Nanobody substitutions against a GntR family transcriptional regulator

The surface under this nanobody is mostly loop, flanked by helix on one side and strand on the other, and it mixes hydrophobic side chains with exposed backbone and charged groups. It belongs to a GntR family transcriptional regulator from Erysipelotrichaceae, and the sequence used may be a single domain of that protein. All structures and effects described here come from computation, and none from experiment.

Target sequence: MKILISNYSSLPIYEQIREQIKEAILKGEIEPGSMLPSIRVLASQCKVGVITVKRAYEELEKEGLIFNRQGKGCFVKEINQEEVIKLYEQQLKEQIKELCRFCKEHAISETRMLALIEECKEEE

Starting nanobody: QVQLQESGGGLVQPGGSLRLSCAASGDISRVFRMGWYRQAPGHQRELVAVKRLFGSEKYTESVKGRFTISRDNARKMVYLQMNSLKPEDTAVYYCNARASNPELNIFETDDYWGQGTQVTVSS

Here is the predicted structure of the unmutated complex.
């Protein structure tokens, strides 16, 4: 796995790092209990400031996806399938909040939004 | 580079006990998981028990309640206490260490293996 930073993304760089590590953890691409790179190693590999990586790691710890052990480093938390689903549901909730904001800004009614959701489901 | 040396295998009667030991040496600073696997003739190598540096222990179903994995970080040892042994436990037992290797590829891991120790439970 390699972290990719995009200058074309609307997301801050620390958020891009956070999201990619989070998705790798949730997909099982990073083994539970494994050691993450040090902040300095990851900052060097991504060509970003140490503070940017520190912030990404702090957000991941706050979300309960990683934990720190003083003098040992930072580690990936073991999470079960129920916890993974709840984390994906929280991610979906944030996307729905963004959708609701968009609808408010552009005068799209809740009824119309729900109708569009049903329409998109039928296309799948 | 991690080197692993097993000891404690042997011949035991059904219902008996053995304690396997594994000494780790070399650069163990990135080892986050150690464990035991076993392989009987004509079978694939299977997981027996793992112990994460920070985290849960896991056991294959057939050994739960009979086997206990433990780790002595100061002596860089991992142990497998095997009680109530059955003929089905007869196998070569391998010590395994898994380490993170972020300098080569972010989040990649390496596996290191011992040479194995024979456990034979006489029928």
């Amino acid at each position: 796995m390699k972290i990719l930073i995009s200058n074309y993304s609307s997301l801050p760089i620390y958020e891009q790092i956070r999201e990619q590590i989070k998705e790798a953890i949730l997909k099982g691409e990073i083994e539970p209990g494994s050691m993450l790179p040090s902040i300095r190693v990851l900052a060097s590999q991504c060509k970003v400031g140490v503070i940017t990586v520190k912030r990404a790691y702090e957000e991941l710890e706050k979300e309960g996806l990683i934990f720190n052990r003083q003098g040992k480093g930072c580690f990936v938390k073991e999470i079960n399938q129920e916890e993974v689903i709840k984390l994906y549901e929280q991610q979906l909730k944030e996307q729905i909040k963004e959708l609701c904001r968009f609808c408010k800004e552009h005068a799209i009614s809740e009824t119309r939004m729900l109708a569009l959701i049903e329409e998109c489901k039928e296309e799948e | 580079q991690v080197q692993l040396q097993e000891s404690g295998g042997g011949l035991v009667q059904p219902g008996g006990s053995l304690r396997l030991s594994c000494a780790a040496s070399g650069d163990i600073s990135r080892v986050f998981r150690m464990g035991w696997y076993r392989q009987a003739p004509g079978h694939q190598r299977e997981l027996v028990a793992v112990k994460r540096l920070f985290g849960s222990e896991k056991y294959t179903e057939s050994v739960k309640g009979r086997f206990t994995i433990s780790r002595d970080n100061a002596r860089k040892m991992v142990y497998l206490q095997m009680n109530s042994l059955k003929p089905e436990d007869t196998a070569v037992y391998y010590c395994n260490a898994r380490a993170s290797n972020p300098e080569l590829n972010i989040f990649e891991t390496d596996d290191y293996w011992g040479q194995g120790t024979q456990v034979t439970v006489s029928s």

Residues are numbered sequentially along each chain, without an antibody numbering scheme. Each variant is built on the current lead and compared with it, beginning with the starting nanobody.

Variant 1. For the binder carrying S56T+R98Y+P102E, the predicted association with the target is strongly disfavored relative to the current lead. In the lead, Ser56 of CDR2 hydrogen-bonds to target Glu78, while in CDR3 Arg98 forms a salt bridge with target Glu31 and Pro102 rests against target Pro37. The variant cannot be placed reliably on the target, so its contacts are unknown. Tyrosine gives up the charge pairing and glutamate frees a loop that proline constrained, but no one substitution can be blamed.

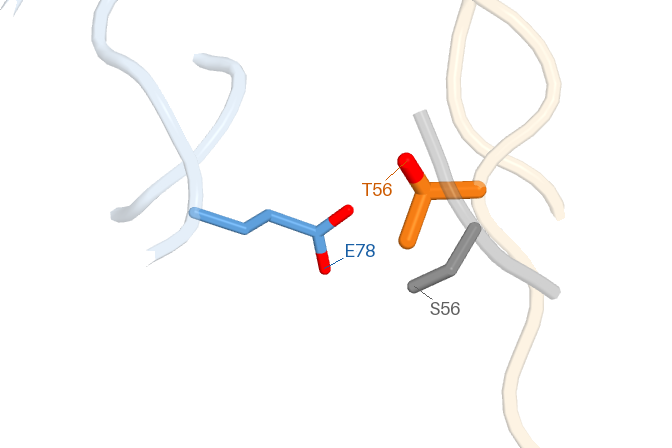
S56T overlaid on the lead's pose near target Glu78, with the old side chain gray, the new one orange and target residues blue. Each close-up shows one of several predicted models, with close polar atoms joined by dashes; only those that persist from model to model count as bonds in the text.

Variant 2. The R30P+F32M+R52Y variant should bind the target far less tightly than the current lead. In CDR1, Arg30 only grazes target Met35, but Phe32 lies over target Glu31, Gly33 and Ser34. Arg52 of CDR2 pairs with target Glu31 and Glu78 and hydrogen-bonds to the backbone of target Pro32. No dependable pose emerges. Losing the ring, losing the charge or stiffening CDR1 with proline could each contribute.

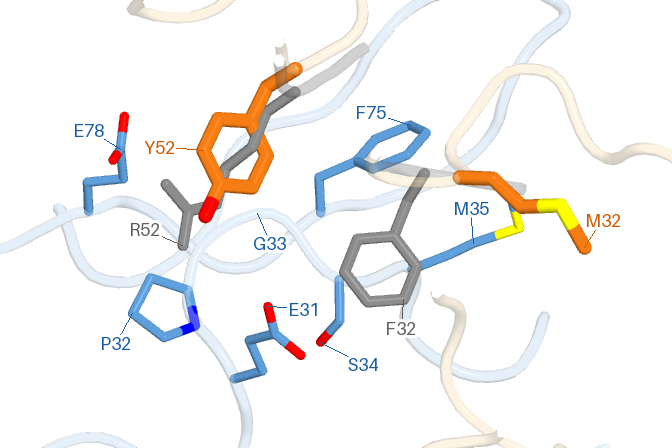
R52Y and F32M overlaid on the lead's pose, with target Glu31 to Met35, Phe75 and Glu78.

Variant 3. Against the target, the R98N+I106A+T109N variant is predicted to perform much worse than the current lead. All three positions are in CDR3. Asparagine cannot reproduce the salt bridge from Arg98 to target Glu31, and alanine removes most of the side chain that Ile106 sets against target Pro37, Leu42 and Gln45. Thr109 has only marginal contact, so the other two are the likelier causes, although the variant yields no trustworthy complex to inspect.

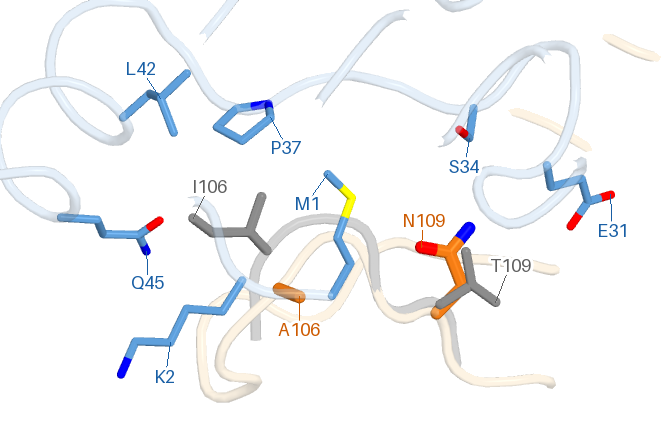
I106A and T109N overlaid on the lead's pose, with target residues including Glu31, Pro37, Leu42 and Gln45.

Variant 4. Modelled engagement of the target by the R52H+S56V+S100T variant falls sharply, and its placement is uncertain. Histidine is shorter than the binder's Arg52 and mostly uncharged, and valine lacks the hydroxyl that Ser56 offers target Glu78. Threonine keeps the hydroxyl of CDR3 Ser100, which hydrogen-bonds to the backbone of target Met35, but adds a branch beside it. These effects cannot be separated.

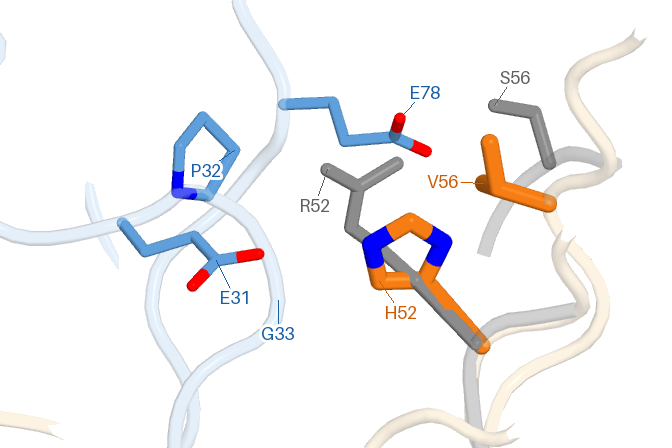
R52H and S56V overlaid on the lead's pose, with target Glu31, Pro32, Gly33 and Glu78.

Variant 5. After R52I, the predicted affinity for the target is much lower, and no reliable pose is found. Isoleucine can make neither the salt bridges to target Glu31 and Glu78 nor the hydrogen bond to the target's Pro32 backbone. Since this substitution stands alone, the starting CDR2 appears to depend on what its arginine supplies.

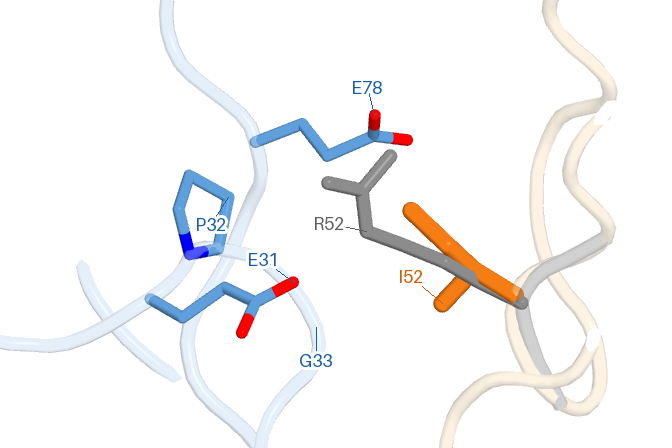
R52I overlaid on the lead's pose, with target Glu31, Pro32, Gly33 and Glu78.

Variant 6. For the binder carrying L53R+F107W, the computed association is heavily disfavored relative to the current lead. Leu53 of CDR2 leans on target Phe75, and Phe107 of CDR3 sits in a hydrophobic patch formed by target Met1, Ile21, Ile30, Leu36 and Pro37. The variant has no well-defined binding mode. A second arginine directly beside Arg52 may crowd CDR2 with positive charge, or the larger indole may fit poorly in this background. The starting nanobody is still the lead.

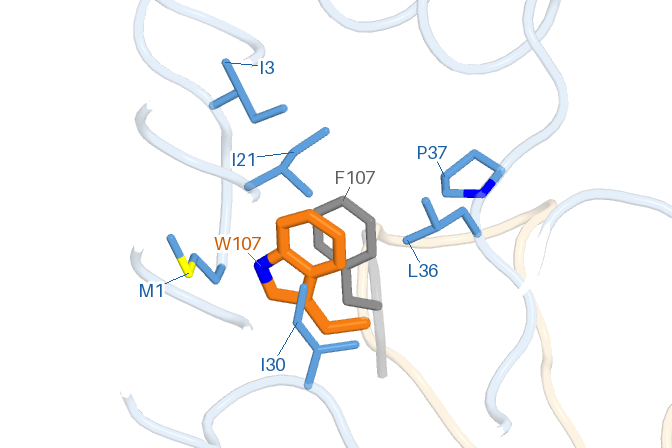
F107W with target Met1, Ile3, Ile21, Ile30, Leu36 and Pro37.

Variant 7. The R52I+L53R variant should bind the target more tightly than the current lead. Binder Ile52 gives up the salt bridges and rests against target Pro32. Binder Arg53 keeps the contact with target Phe75 and adds a hydrogen bond to the backbone of target Gly33, a dual role suited to arginine's long aliphatic stem and polar tip. Elsewhere, binder Pro102 gains contact with target Met35 and Leu36, while the hydrogen bonds from binder Ser100 and Pro102 and the contact of binder Phe54 with target Lys72 disappear.

R52I alone is strongly unfavorable, so its effect depends on its neighbor. A reasonable inference is that CDR2 needs an arginine to reach this target loop, and that position 53 serves well once position 52 is hydrophobic. Both substitutions are carried forward.

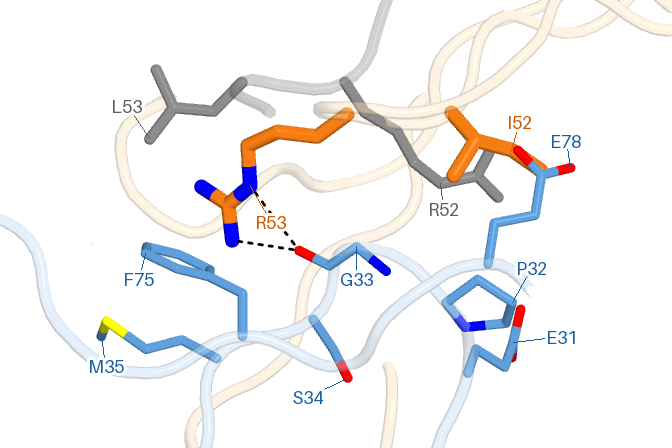
R52I and L53R with target Glu31 to Met35, Phe75 and Glu78.

Variant 8. Against the target, the I106L variant is predicted to perform better than the current lead. In that lead, binder Ile106 touches target Ile30, Leu36 and Pro37, whereas leucine lies against target Pro37 and Gln45. Leucine is the same size but branches farther from the backbone, which may suit the edge of the hydrophobic patch. The contacts shift without broadening and do not by themselves explain the gain. Leu106 joins the lead.

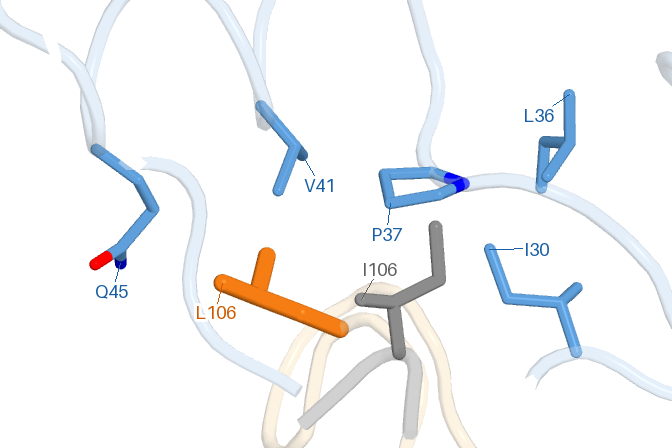
I106L with target Ile30, Leu36, Pro37, Val41 and Gln45.

Variant 9. Predicted engagement of the target by the S100N+L104I+F107W variant intensifies. Binder Ser100 has by now only a faint contact with target Ser34 and Met35; the longer asparagine settles against Ser34 and restores a hydrogen bond to the Met35 backbone. Binder position 104 has no persistent target contact with either side chain. Binder Trp107 meets the same target residues as phenylalanine: Met1, Ile3, Ile21, Ile30, Leu36, Pro37 and Leu42. The hydrogen bond is the most visible change, but its contribution is not isolated. All three substitutions enter the lead.

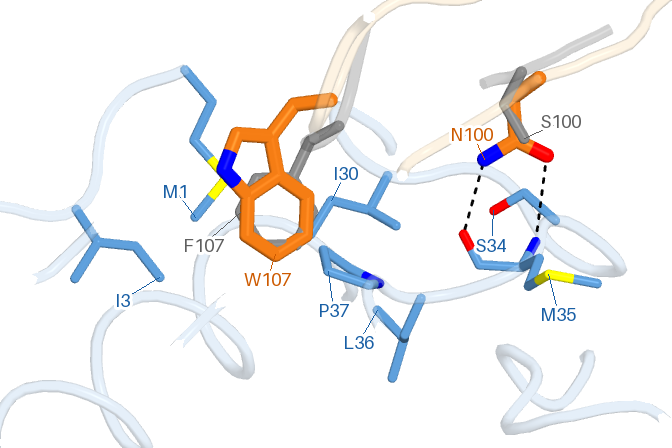
F107W and S100N with target Met1, Ile3, Ile30 and Ser34 to Pro37.

Variant 10. After F32A+G55I, the expected affinity for the target is far lower, and the complex cannot be modelled with confidence. Alanine removes the binder ring that covers target Glu31, Gly33 and Ser34. Gly55 of CDR2 merely brushes target Glu78, but glycine allows backbone angles that isoleucine resists. Lost surface, a distorted loop or both could be responsible.

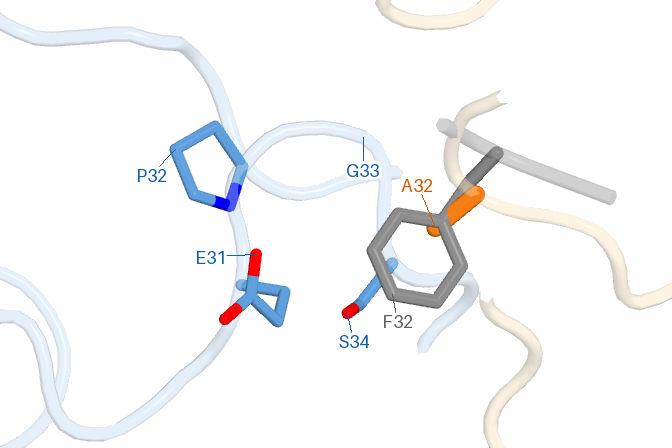
F32A with target Glu31, Pro32, Gly33 and Ser34.

Variant 11. For the binder carrying F54S+T109E, the modelled association is strongly disfavored relative to the current lead, with no credible pose. Binder Phe54 lies on the target's strands against Phe67, Arg69 and Phe75, a surface that serine is too small and polar to cover. Glutamate at binder position 109 also brings a negative charge near target Glu31. Either could account for the loss.

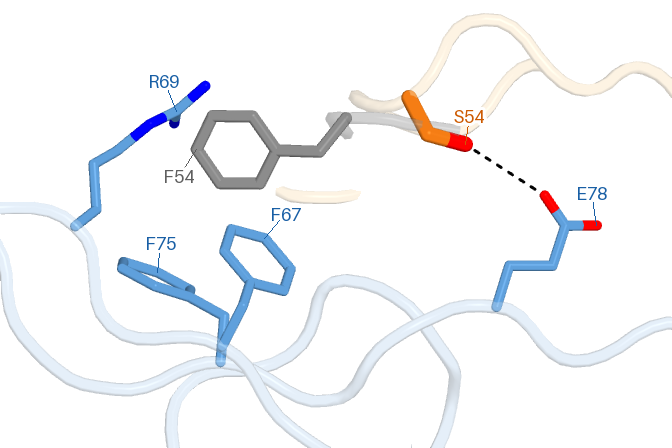
F54S with target Phe67, Arg69, Phe75 and Glu78.

Variant 12. The F32Q+N100Q variant should bind the target less tightly than the current lead. Binder Gln32 stays against target Gly33 and makes hydrogen bonds to target Glu31 and Ser34, while binder Gln100 keeps the bond to the target's Met35 backbone. Binder Arg30 also picks up contact with Met35. However, binder Arg33 loses its salt bridge with target Glu31, and binder Pro102 loses contact with target Met35 and Leu36. The new polar contacts apparently do not repay the loss of the ring and these neighboring interactions.

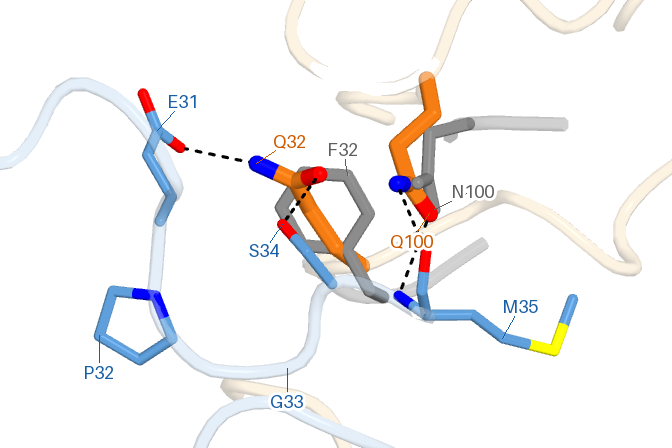
F32Q and N100Q with target Glu31 to Met35.

Variant 13. Against the target, the N100L variant is predicted to perform far worse than the current lead, and no pose can be trusted. Leucine is close to asparagine in size and shape, but its side chain cannot hydrogen-bond to the backbone of target Met35. This single substitution suggests that binder position 100 needs a polar group, which fits the retention of a defined complex with serine, asparagine and glutamine.

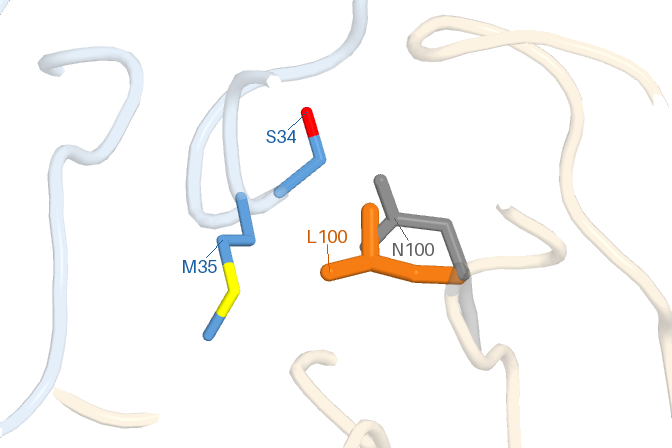
N100L overlaid on the lead's pose, with target Ser34 and Met35.

Variant 14. Computed engagement of the target by the F54W variant is essentially unchanged. Tryptophan meets target Phe67, Arg69 and Phe75 just as phenylalanine does, and binder Asn100 gains some contact with target Met35. The strand surface seems to accept a larger ring without rewarding it. The lead keeps Phe54.

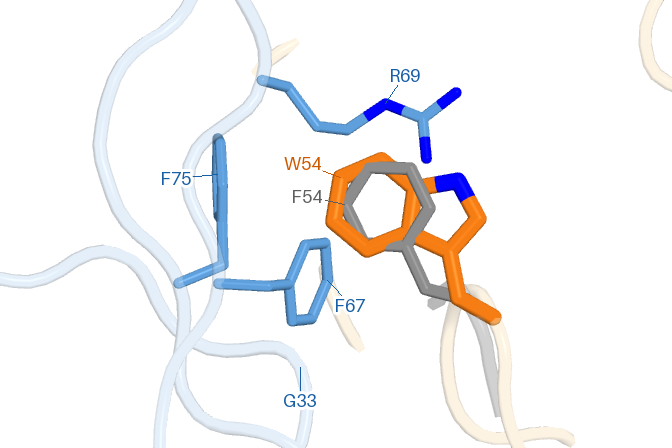
F54W with target Gly33, Phe67, Arg69 and Phe75.

Variant 15. After W107F, the predicted affinity for the target is about the same. Phenylalanine no longer reaches target Ile21 but covers the rest of the hydrophobic patch. Either ring therefore serves, and the gain in variant 9 probably owes more to the other substitutions, most plausibly S100N. Trp107 stays in the lead.

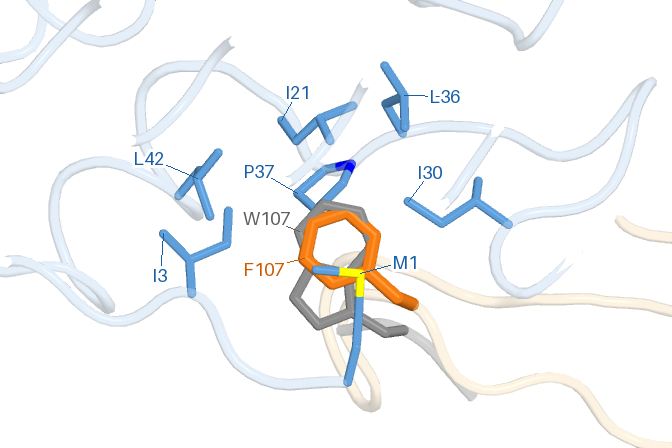
W107F with target Met1, Ile3, Ile21, Ile30, Leu36, Pro37 and Leu42.

Variant 16. For the binder carrying F54M+S56A+W107F, the predicted association is disfavored relative to the current lead. Binder Met54 keeps contact with target Phe67 and Arg69 but loses Phe75. Binder Ala56 retains the backbone hydrogen bond to target Glu78 and loses the one from the hydroxyl. Binder Phe107 again misses target Ile21, but W107F is neutral alone, so the cost probably lies with one or both CDR2 substitutions.

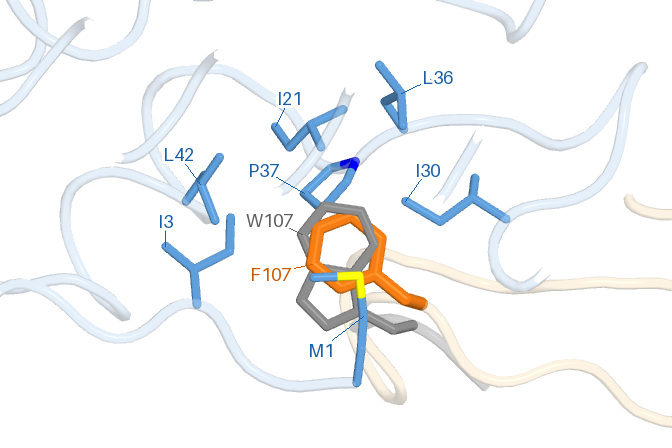
W107F among target Met1, Ile3, Ile21, Ile30, Leu36, Pro37 and Leu42.

Variant 17. The F32W+F54Y+N100M variant should bind the target much less tightly than the current lead, and it has no dependable pose. Methionine, like leucine, lacks the polar group that binder Asn100 presents to the target's Met35 backbone, which may be explanation enough. The larger ring over target Gly33 and the added hydroxyl near target Phe67 and Phe75 cannot be judged separately.

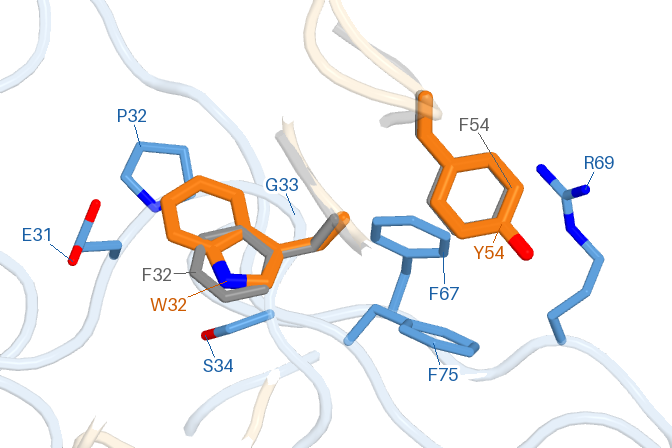
F32W and F54Y overlaid on the lead's pose, with target Glu31 to Ser34, Phe67, Arg69 and Phe75.

The best design overall is variant 9, which carries R52I+L53R+S100N+L104I+I106L+F107W relative to the start. It is predicted to bind far better than the starting nanobody, although confidence in its modelled interface is only moderate.

Final nanobody: QVQLQESGGGLVQPGGSLRLSCAASGDISRVFRMGWYRQAPGHQRELVAVKIRFGSEKYTESVKGRFTISRDNARKMVYLQMNSLKPEDTAVYYCNARANNPEINLWETDDYWGQGTQVTVSS

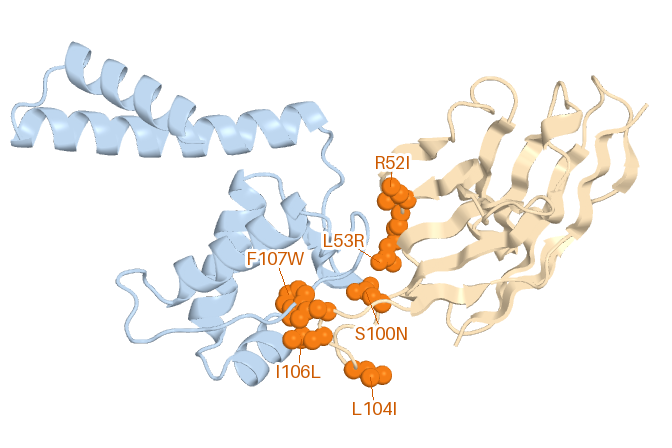
The whole final complex, with the target pale blue, the binder pale orange and the side chains that differ from the start as orange spheres.

The predictions favor a binder that covers two hydrophobic areas with aromatic rings. Phenylalanine or tryptophan at binder position 107 fills the patch around target Ile30, Leu36 and Pro37, with Leu106 and Pro102 alongside. Either ring at binder position 54 covers target Phe67, Arg69 and Phe75.

Along the target loop from Glu31 to Met35, the favored arrangement has binder Phe32 lying over the loop, Ile52 against target Pro32, and Arg53 and Asn100 hydrogen-bonding to exposed backbone. The target's acidic residues are met by binder Arg33 and Arg98 at Glu31, and by binder Ser56 and Lys58 at Glu78.

The clearest things to avoid, according to the predictions, are a nonpolar side chain at binder position 100 and isoleucine at 52 without arginine at 53. Variants that remove the ring at 32 or 54, the hydroxyl at 56 or the charge at 98, or that shrink 106, also fare worse, but that evidence comes only from combined substitutions.